# Binding the helices and N-terminal strand of an HTH cro/C1-type protein

The binder covers a helical face of the target, where aromatic and aliphatic side chains lie among charged ones, and reaches along its N-terminal strand. The target is an HTH cro/C1-type domain-containing protein from the Microgenomates group, possibly just one domain of it. All structures and binding changes described here are computed, and none is measured.

Target sequence: MNNKIKWVSHEKLKSDLMKDPEFRREYDALQPEFEIAEQIIKARIERKISQAELAKRMKTGQAVVSRLEGANGSPSLALLKRLARALGIKLQLTIQ

Starting 81-residue minibinder: MDYEEAFEKLINKRPPKGFIEEVNEFKRLLRVAEKSGIPNELASDFVEAFKIGFEEKKDDEKALEKFLSSQVSIEVLVFEN

The predicted pose of the binder on its target:
């Protein structure tokens, strides 16, 4: 039997996956971690520094930076403060 | 995972506008789809198709960038049995 790979766009795939309420709930629950990760990646890339250099500035291991940028786990506020100092940025929380 | 290292390398090579956002969106969808507590056939198909596509493209940076961008369709192998 001939089996075919079905092509879908990212937008169509997301839309279809989000029709499942459980998927939608889990997706929404990850918003803070992925927002933090995206901001860290952008700030580091703009400054043209490596994960290792960022870790050095934070006085931590590169694995910690990798975990932050991978949206893996829930970083402590203390860790986020060290990050903000290392990048020369200010933390700001917006609740909607 | 193998693809997270590949994503890091691509991002460090002066990514195209919007690439970081697209990669993170894709990672978020994958992470939810791989979660064992979500019995969802589309999610399972997505993860399988991604793994196949990634293995095919991981050694070609341009192909991998296109695969991870919103301009690349994801194919799913469907076995009807």
């Amino acid at each position: 039997m001939n089996n075919k790979i079905k092509w879908v766009s990212h937008e169509k795939l997301k839309s279809d996956l989000m029709k499942d309420p459980e998927f939608r709930r889990e997706y929404d629950a990850l918003q803070p971690e992925f927002e933090i990760a995206e901001q860290i990646i952008k700030a580091r890339i703009e400054r043209k520094i490596s994960q290792a250099e960022l870790a050095k500035r934070m006085k931590t291991g590169q694995a910690v930076v990798s975990r932050l940028e991978g949206a893996n786990g829930s970083p402590s506020l203390a860790l986020l403060k060290r990050l903000a100092r290392a990048l020369g940025i200010k933390l700001q929380l917006t609740i909607q | 995972m193998d693809y997270e290292e590949a994503f890091e390398k691509l991002i460090n090579k002066r990514p195209p506008k919007g690439f970081i956002e697209e990669v993170n969106e894709f990672k978020r969808l994958l992470r939810v789809a791989e979660k064992s507590g979500i019995p969802n056939e589309l999610a399972s198909d997505f993860v399988e198709a991604f793994k196949i596509g990634f293995e095919e493209k991981k050694d070609d940076e341009k192909a991998l960038e296109k695969f991870l961008s919103s301009q690349v369709s994801i194919e799913v192998l469907v076995f009807e049995n």

Substitutions are always in the binder, and each candidate is compared with the incumbent, the best design so far.

## The aromatic face and its neighbors

F26Q/S70N gives much lower predicted affinity. Binder F26, in helix 2, rests against target H10, which S70 in helix 4 only grazes. No reliable complex emerges, so the loss of the aromatic ring is a possible cause but cannot be separated from S70N.

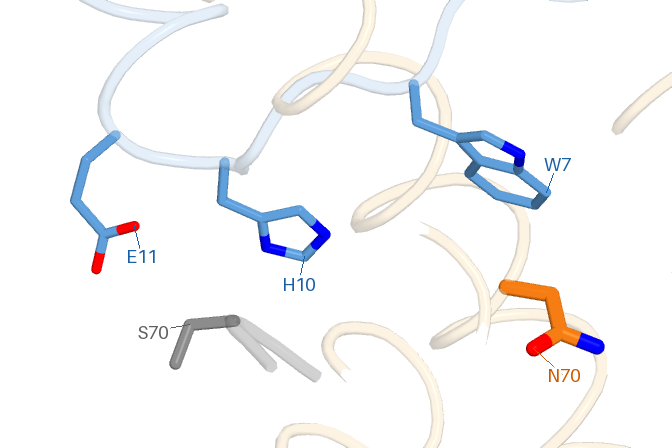
S70N, overlaid on the earlier pose near target W7, H10 and E11, with the old side chain gray, the new one orange and target residues blue. Here and below, any dashes link polar atoms that lie close in one sampled model; some don't hold up in repeat predictions, and the text doesn't count them.

V32N/V76W is expected to hurt badly. Binder V32 sits against target F23, E26 and Y27, while loop residue V76 skims target K4 and K6. The candidate finds no convincing placement. A polar amide may suit the aromatic patch poorly, though the bulky tryptophan could also be responsible.

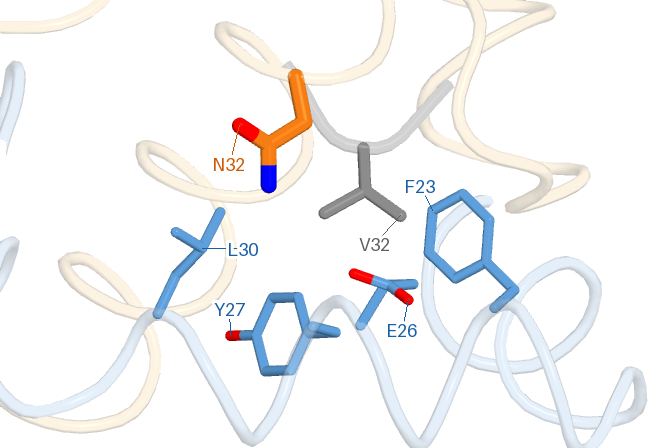
V32N, overlaid on the earlier pose beside target F23, E26, Y27 and L30.

With S73D/E75I, predicted affinity is essentially unchanged. Aspartate keeps serine's contacts with target W7 and V8. In the adjoining loop, isoleucine still touches target I5 and W7 but lacks glutamate's backbone hydrogen bond to K6. New binder contacts, R28 with target Q31 and E80 with target K4, may compensate.

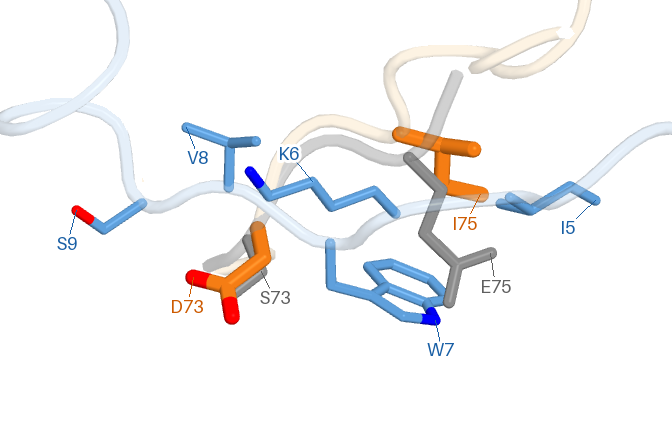
E75I and S73D along target I5, K6, W7, V8 and S9.

R28H/L77I is expected neither to help nor to hurt. Histidine reproduces arginine's hydrogen bond to the target Y27 backbone and its packing against Y27, L30, Q31 and F34, suggesting that arginine itself is not essential. Binder position 77 stays marginal to the strand.

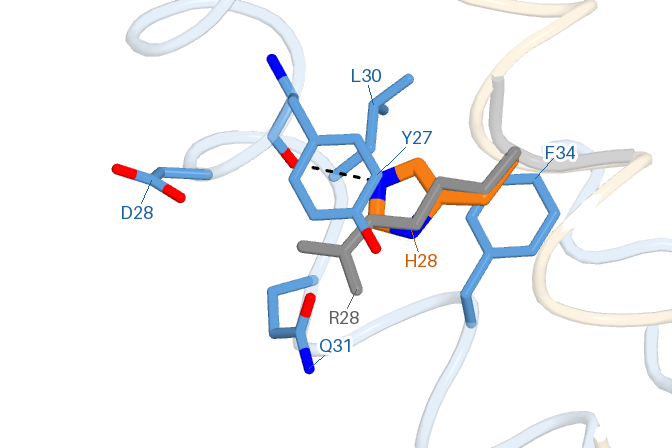
R28H among target Y27, D28, L30, Q31 and F34.

F26Y/V32A/P39K/F79E also leaves predicted affinity about level. Tyrosine still meets target H10, and alanine retains valine's partners F23, E26 and Y27, so a smaller nonpolar group seems acceptable. Binder positions 39 and 79 contribute little contact either way. Binder K35 loses its salt bridge to target E26, while S36 gains packing nearby.

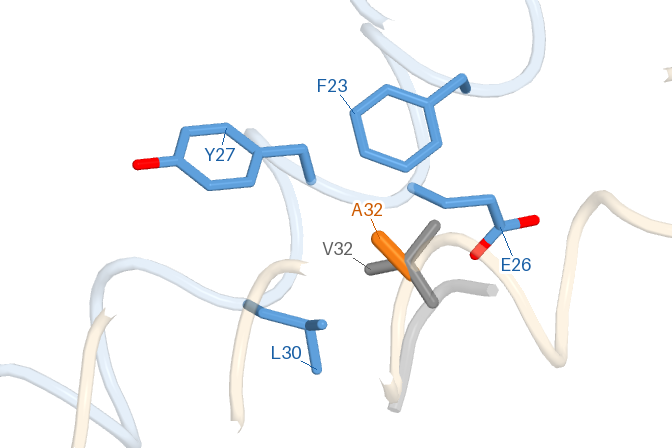
V32A facing target F23, E26, Y27 and L30.

Predicted affinity is far lower for E4S/V32Y/A33Y/V76Q. Tyrosine 32 misses target Y27, and tyrosine 33 reaches L13 and L17, whereas alanine only brushed F23. Binder positions 4 and 76 remain peripheral. The binder shifts and its E8 loses a hydrogen bond to target Q51, perhaps because the adjacent rings crowd helix 2.

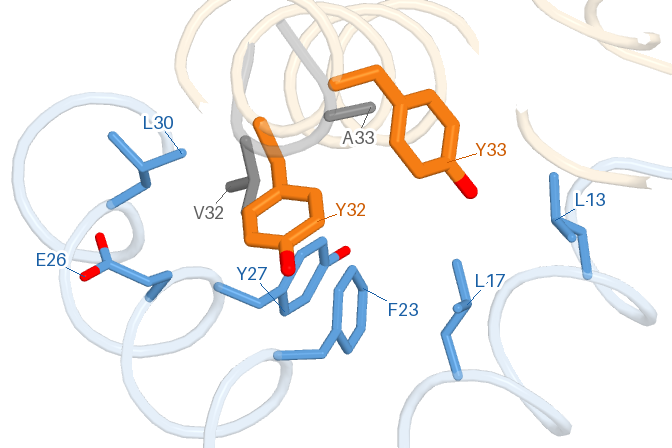
V32Y and A33Y near target L13, L17, F23, E26, Y27 and L30.

R28E/L77D is expected to hurt. Glutamate hydrogen-bonds to target Y27 and Q31, but gives up packing on L30 and brings negative charge near target E38, a plausible penalty. Binder E25 also loses its hold on target Y27. Aspartate 77, like leucine, hardly reaches the strand.

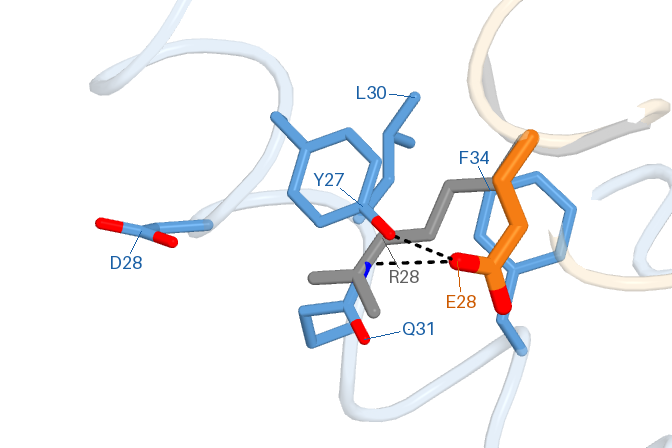
R28E beside target Y27, D28, L30, Q31 and F34.

## The strand edge and the patch around target I41

Predicted affinity is higher with I20L/E48N/E75I/V76P, which becomes the incumbent. Leucine 20, in helix 2, adds target E38 to isoleucine's contacts with I41 and K42. Binder position 48 stays off the interface.

The binder's loop also realigns: I75 makes a backbone hydrogen bond to target V8, where E75 bonded to K6, and packs against L13. P76 meets target W7, and L77 takes over the K6 backbone bond. Proline's restricted backbone may favor this arrangement, since the earlier candidate with E75I did not adopt it, but no substitution is isolated.

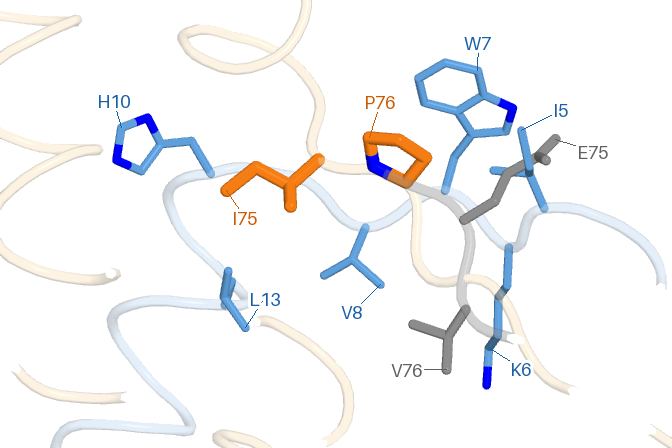
E75I and V76P near target I5, K6, W7, V8, H10 and L13, with the old binder overlaid on the new pose.

L20E/I52Y is expected to hurt severely, and yields no dependable pose. Glutamate would replace leucine's packing on target I41 with a charge beside E38, despite the nearby K42. Binder I52, in helix 3, has no lasting target contact, but enlarging it could disturb the fold.

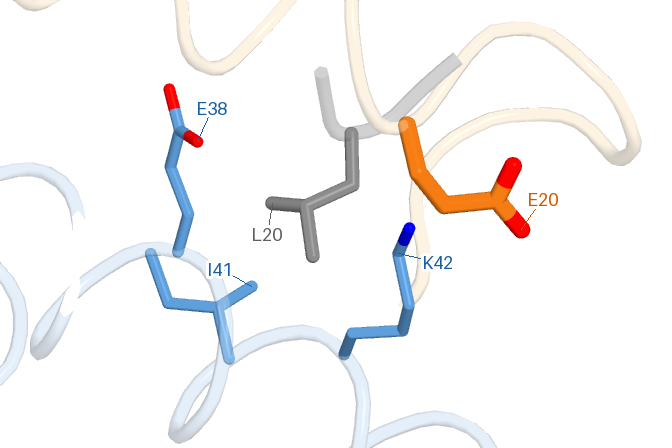
L20E next to target E38, I41 and K42.

I38Y/V72L makes no appreciable difference to predicted affinity. Binder loop position 38 loses its contact with target E26, and position 72 trades a backbone hydrogen bond to target H10 for a glancing touch. Binder F26 regains contact with H10, possibly offsetting these losses.

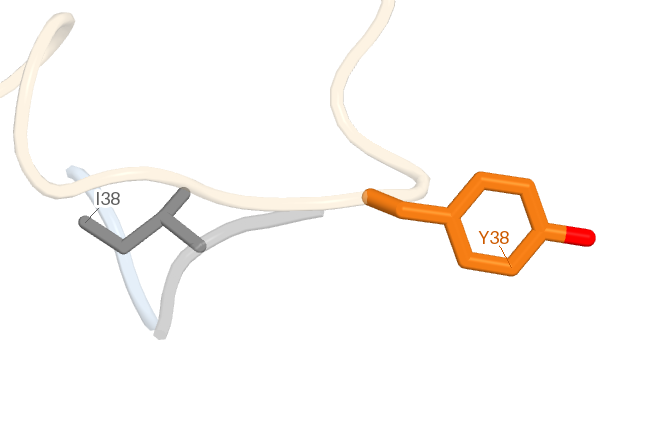
I38Y, with the old binder overlaid on the new pose and no target residue close enough to draw.

For R28I/L42F/L77W/F79A, predicted affinity is much lower. The substitutions affect binder R28 at target Y27 and F34, L42 at L13, D16 and L17, and L77 and F79 along the strand. Isoleucine cannot offer a side-chain hydrogen bond, but without a credible complex the cause remains open.

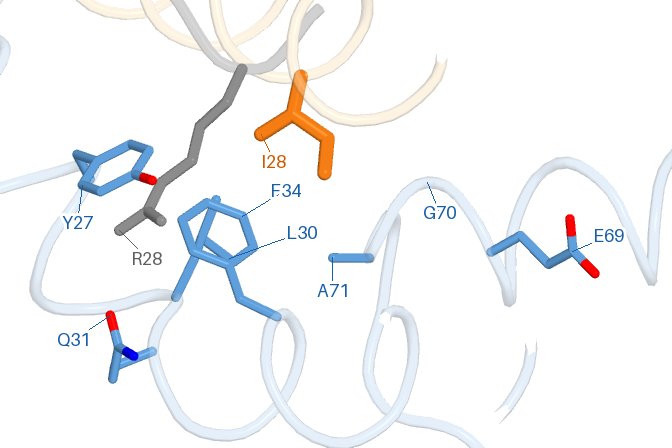
R28I near target Y27, L30, Q31, F34, E69, G70 and A71.

## Polar contacts and the interface rim

L20M/E21S/R31Y/I52V lowers predicted affinity. Methionine keeps target I41 but exchanges E38 and K42 for E69. Serine hydrogen-bonds to target E38, relieving a like-charge pairing but forfeiting the salt bridge to K42. Tyrosine retains only target L30, losing F34 and arginine's hydrogen bonds to N72 and the G70 and A71 backbone. Valine 52 makes no steady contact. The lost polar links probably contribute.

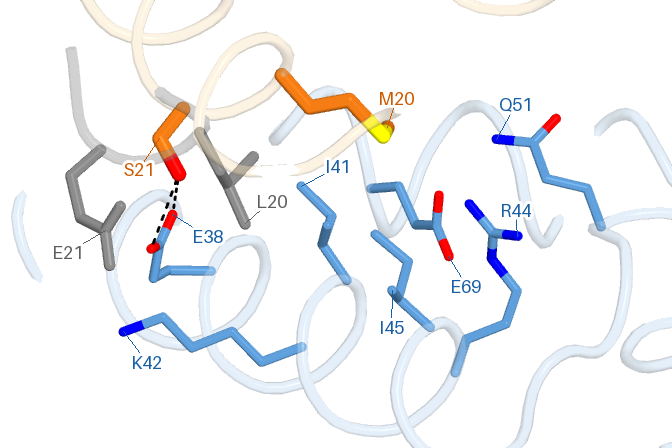
L20M and E21S near target E38, I41, K42, R44, I45, Q51 and E69.

L20E/N40M is expected to hurt greatly, leaving no trustworthy placement. Methionine cannot reproduce the hydrogen bond from binder loop residue N40 to target D20. This repeat of L20E strengthens the suspicion that an acid is unwelcome against target I41, although it again has a companion.

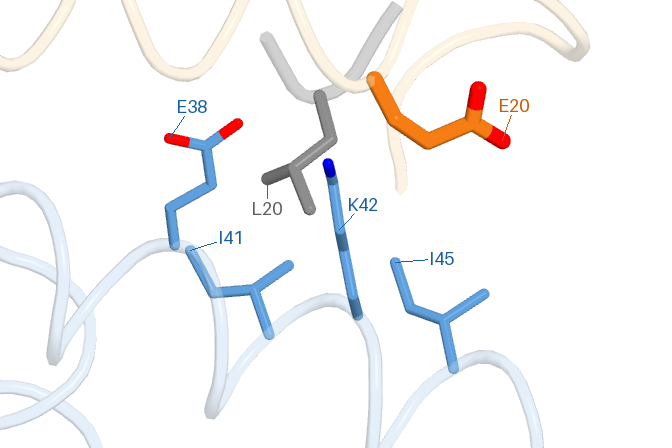
L20E beside target E38, I41, K42 and I45.

Predicted affinity drops sharply with K27S/I52Y. Serine loses lysine's light touch on target F34 and G70, while tyrosine newly reaches target W7. The binder repositions, and despite new contacts its helix 1 loses hydrogen bonds from E8 to target Q51 and S66 and from N12 to target R44. Tyrosine's bulk may drive the displacement.

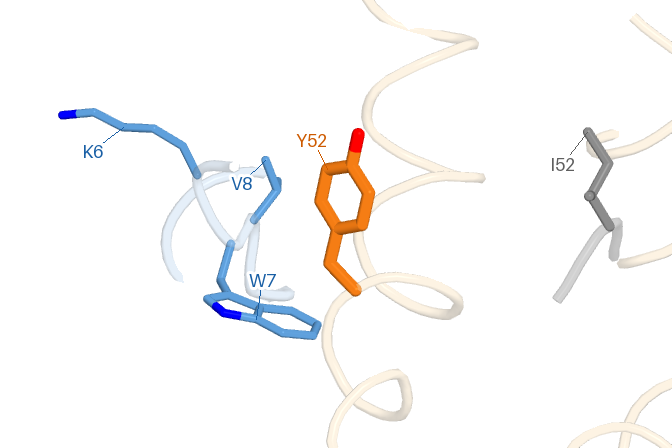
I52Y near target K6, W7 and V8, with the old binder overlaid on the new pose.

P39K/I74E is expected to help, and takes over as the incumbent. Lysine 39, like proline, has no stable target contact, and glutamate 74 lies against target W7 as isoleucine did. These loop contacts do not explain the gain. Binder E80 acquires a backbone hydrogen bond to target K4, so longer strand pairing may be the reason.

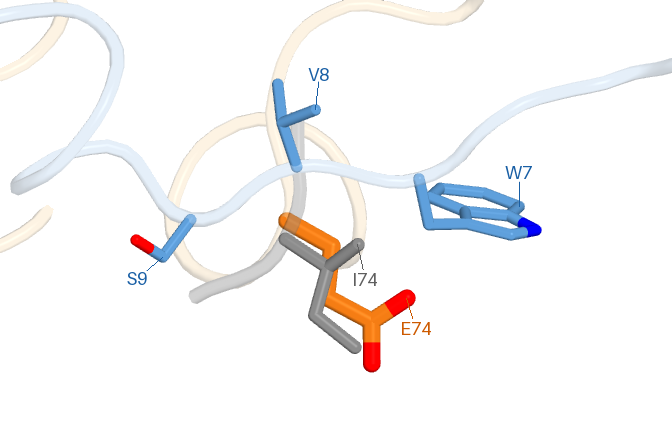
I74E alongside target W7, V8 and S9.

E4H/R31E/L42F/E74L has lower predicted affinity. Glutamate 31 loses arginine's hydrogen bonds to target G70, A71 and N72 and most of its packing; a carboxylate cannot donate to backbone carbonyls. Leucine 74 leaves target W7, phenylalanine 42 adds L13 to its D16 and L17 contacts, and histidine 4 stays peripheral. As with R31Y, losing arginine is a plausible but unisolated cause.

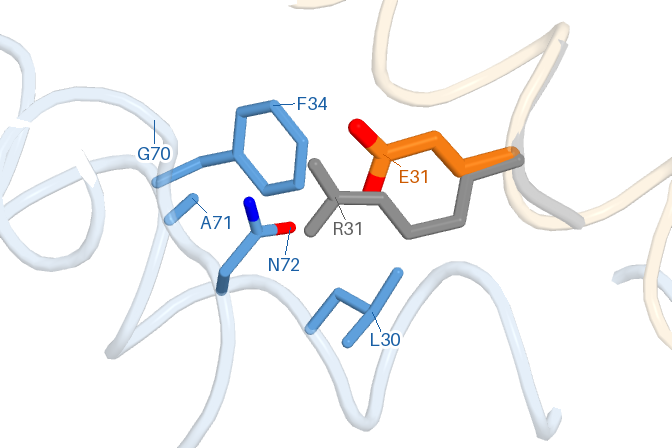
R31E near target L30, F34, G70, A71 and N72.

E21Q/K27Y/K35N/N40S is expected to hurt substantially. Glutamine hydrogen-bonds to target E38 at the cost of the K42 salt bridge, and serine loses asparagine's hydrogen bond to target D20. Tyrosine adds target G70 to lysine's F34 contact, while position 35 still only skims target E26. Binder L20, N24 and R28 also shed packing, so the damage may be distributed.

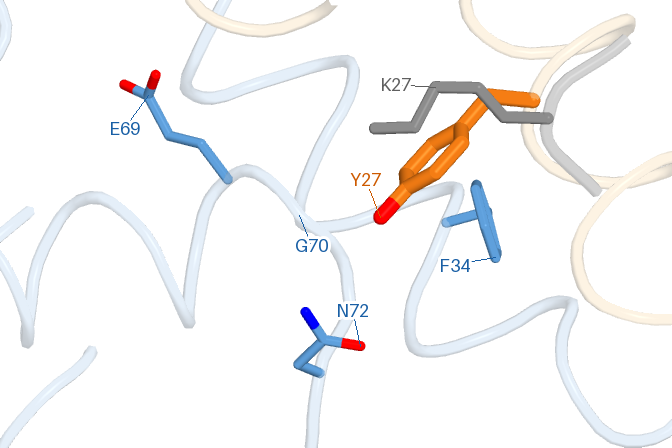
K27Y beside target F34, E69, G70 and N72.

## What the target favors

The best design carries I20L/P39K/E48N/I74E/E75I/V76P, with a confidently modelled interface and higher predicted affinity than the start.

Final sequence: MDYEEAFEKLINKRPPKGFLEEVNEFKRLLRVAEKSGIKNELASDFVNAFKIGFEEKKDDEKALEKFLSSQVSEIPLVFEN

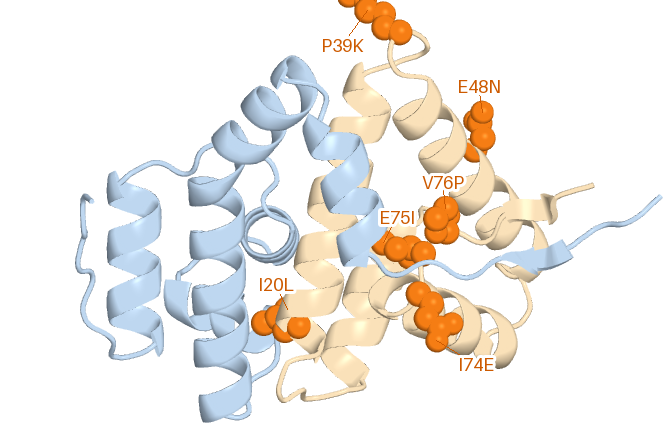
The final complex, with the target pale blue, the binder pale orange and side chains that differ from the start as orange spheres.

The predictions favor a binder whose helix 2 fits closely against target F23, Y27, L30, F34 and I41. That means leucine at binder position 20, a small nonpolar residue at 32, and arginine or histidine at 28 to combine packing with hydrogen bonding. Binder L29 completes this surface, while L42 and F46 cover target L17 and L13.

Around it, the favored designs keep binder R31 bonded to the target's G70–N72 stretch, E21 paired with target K42, E25 with K14, and N40 with D20. Binder E8 and N12 hold target Q51, S66 and R44. Along the strand, the best arrangement pairs the backbones of binder I75, V78 and E80 with target V8, K6 and K4, with proline at binder 76.

The predictions argue against acids at binder 20, 28 or 31, asparagine at 32, tyrosines at 32 and 33 or at 52, and giving up the K42 salt bridge or the D20 hydrogen bond. Every candidate combines substitutions, so these preferences remain inferences.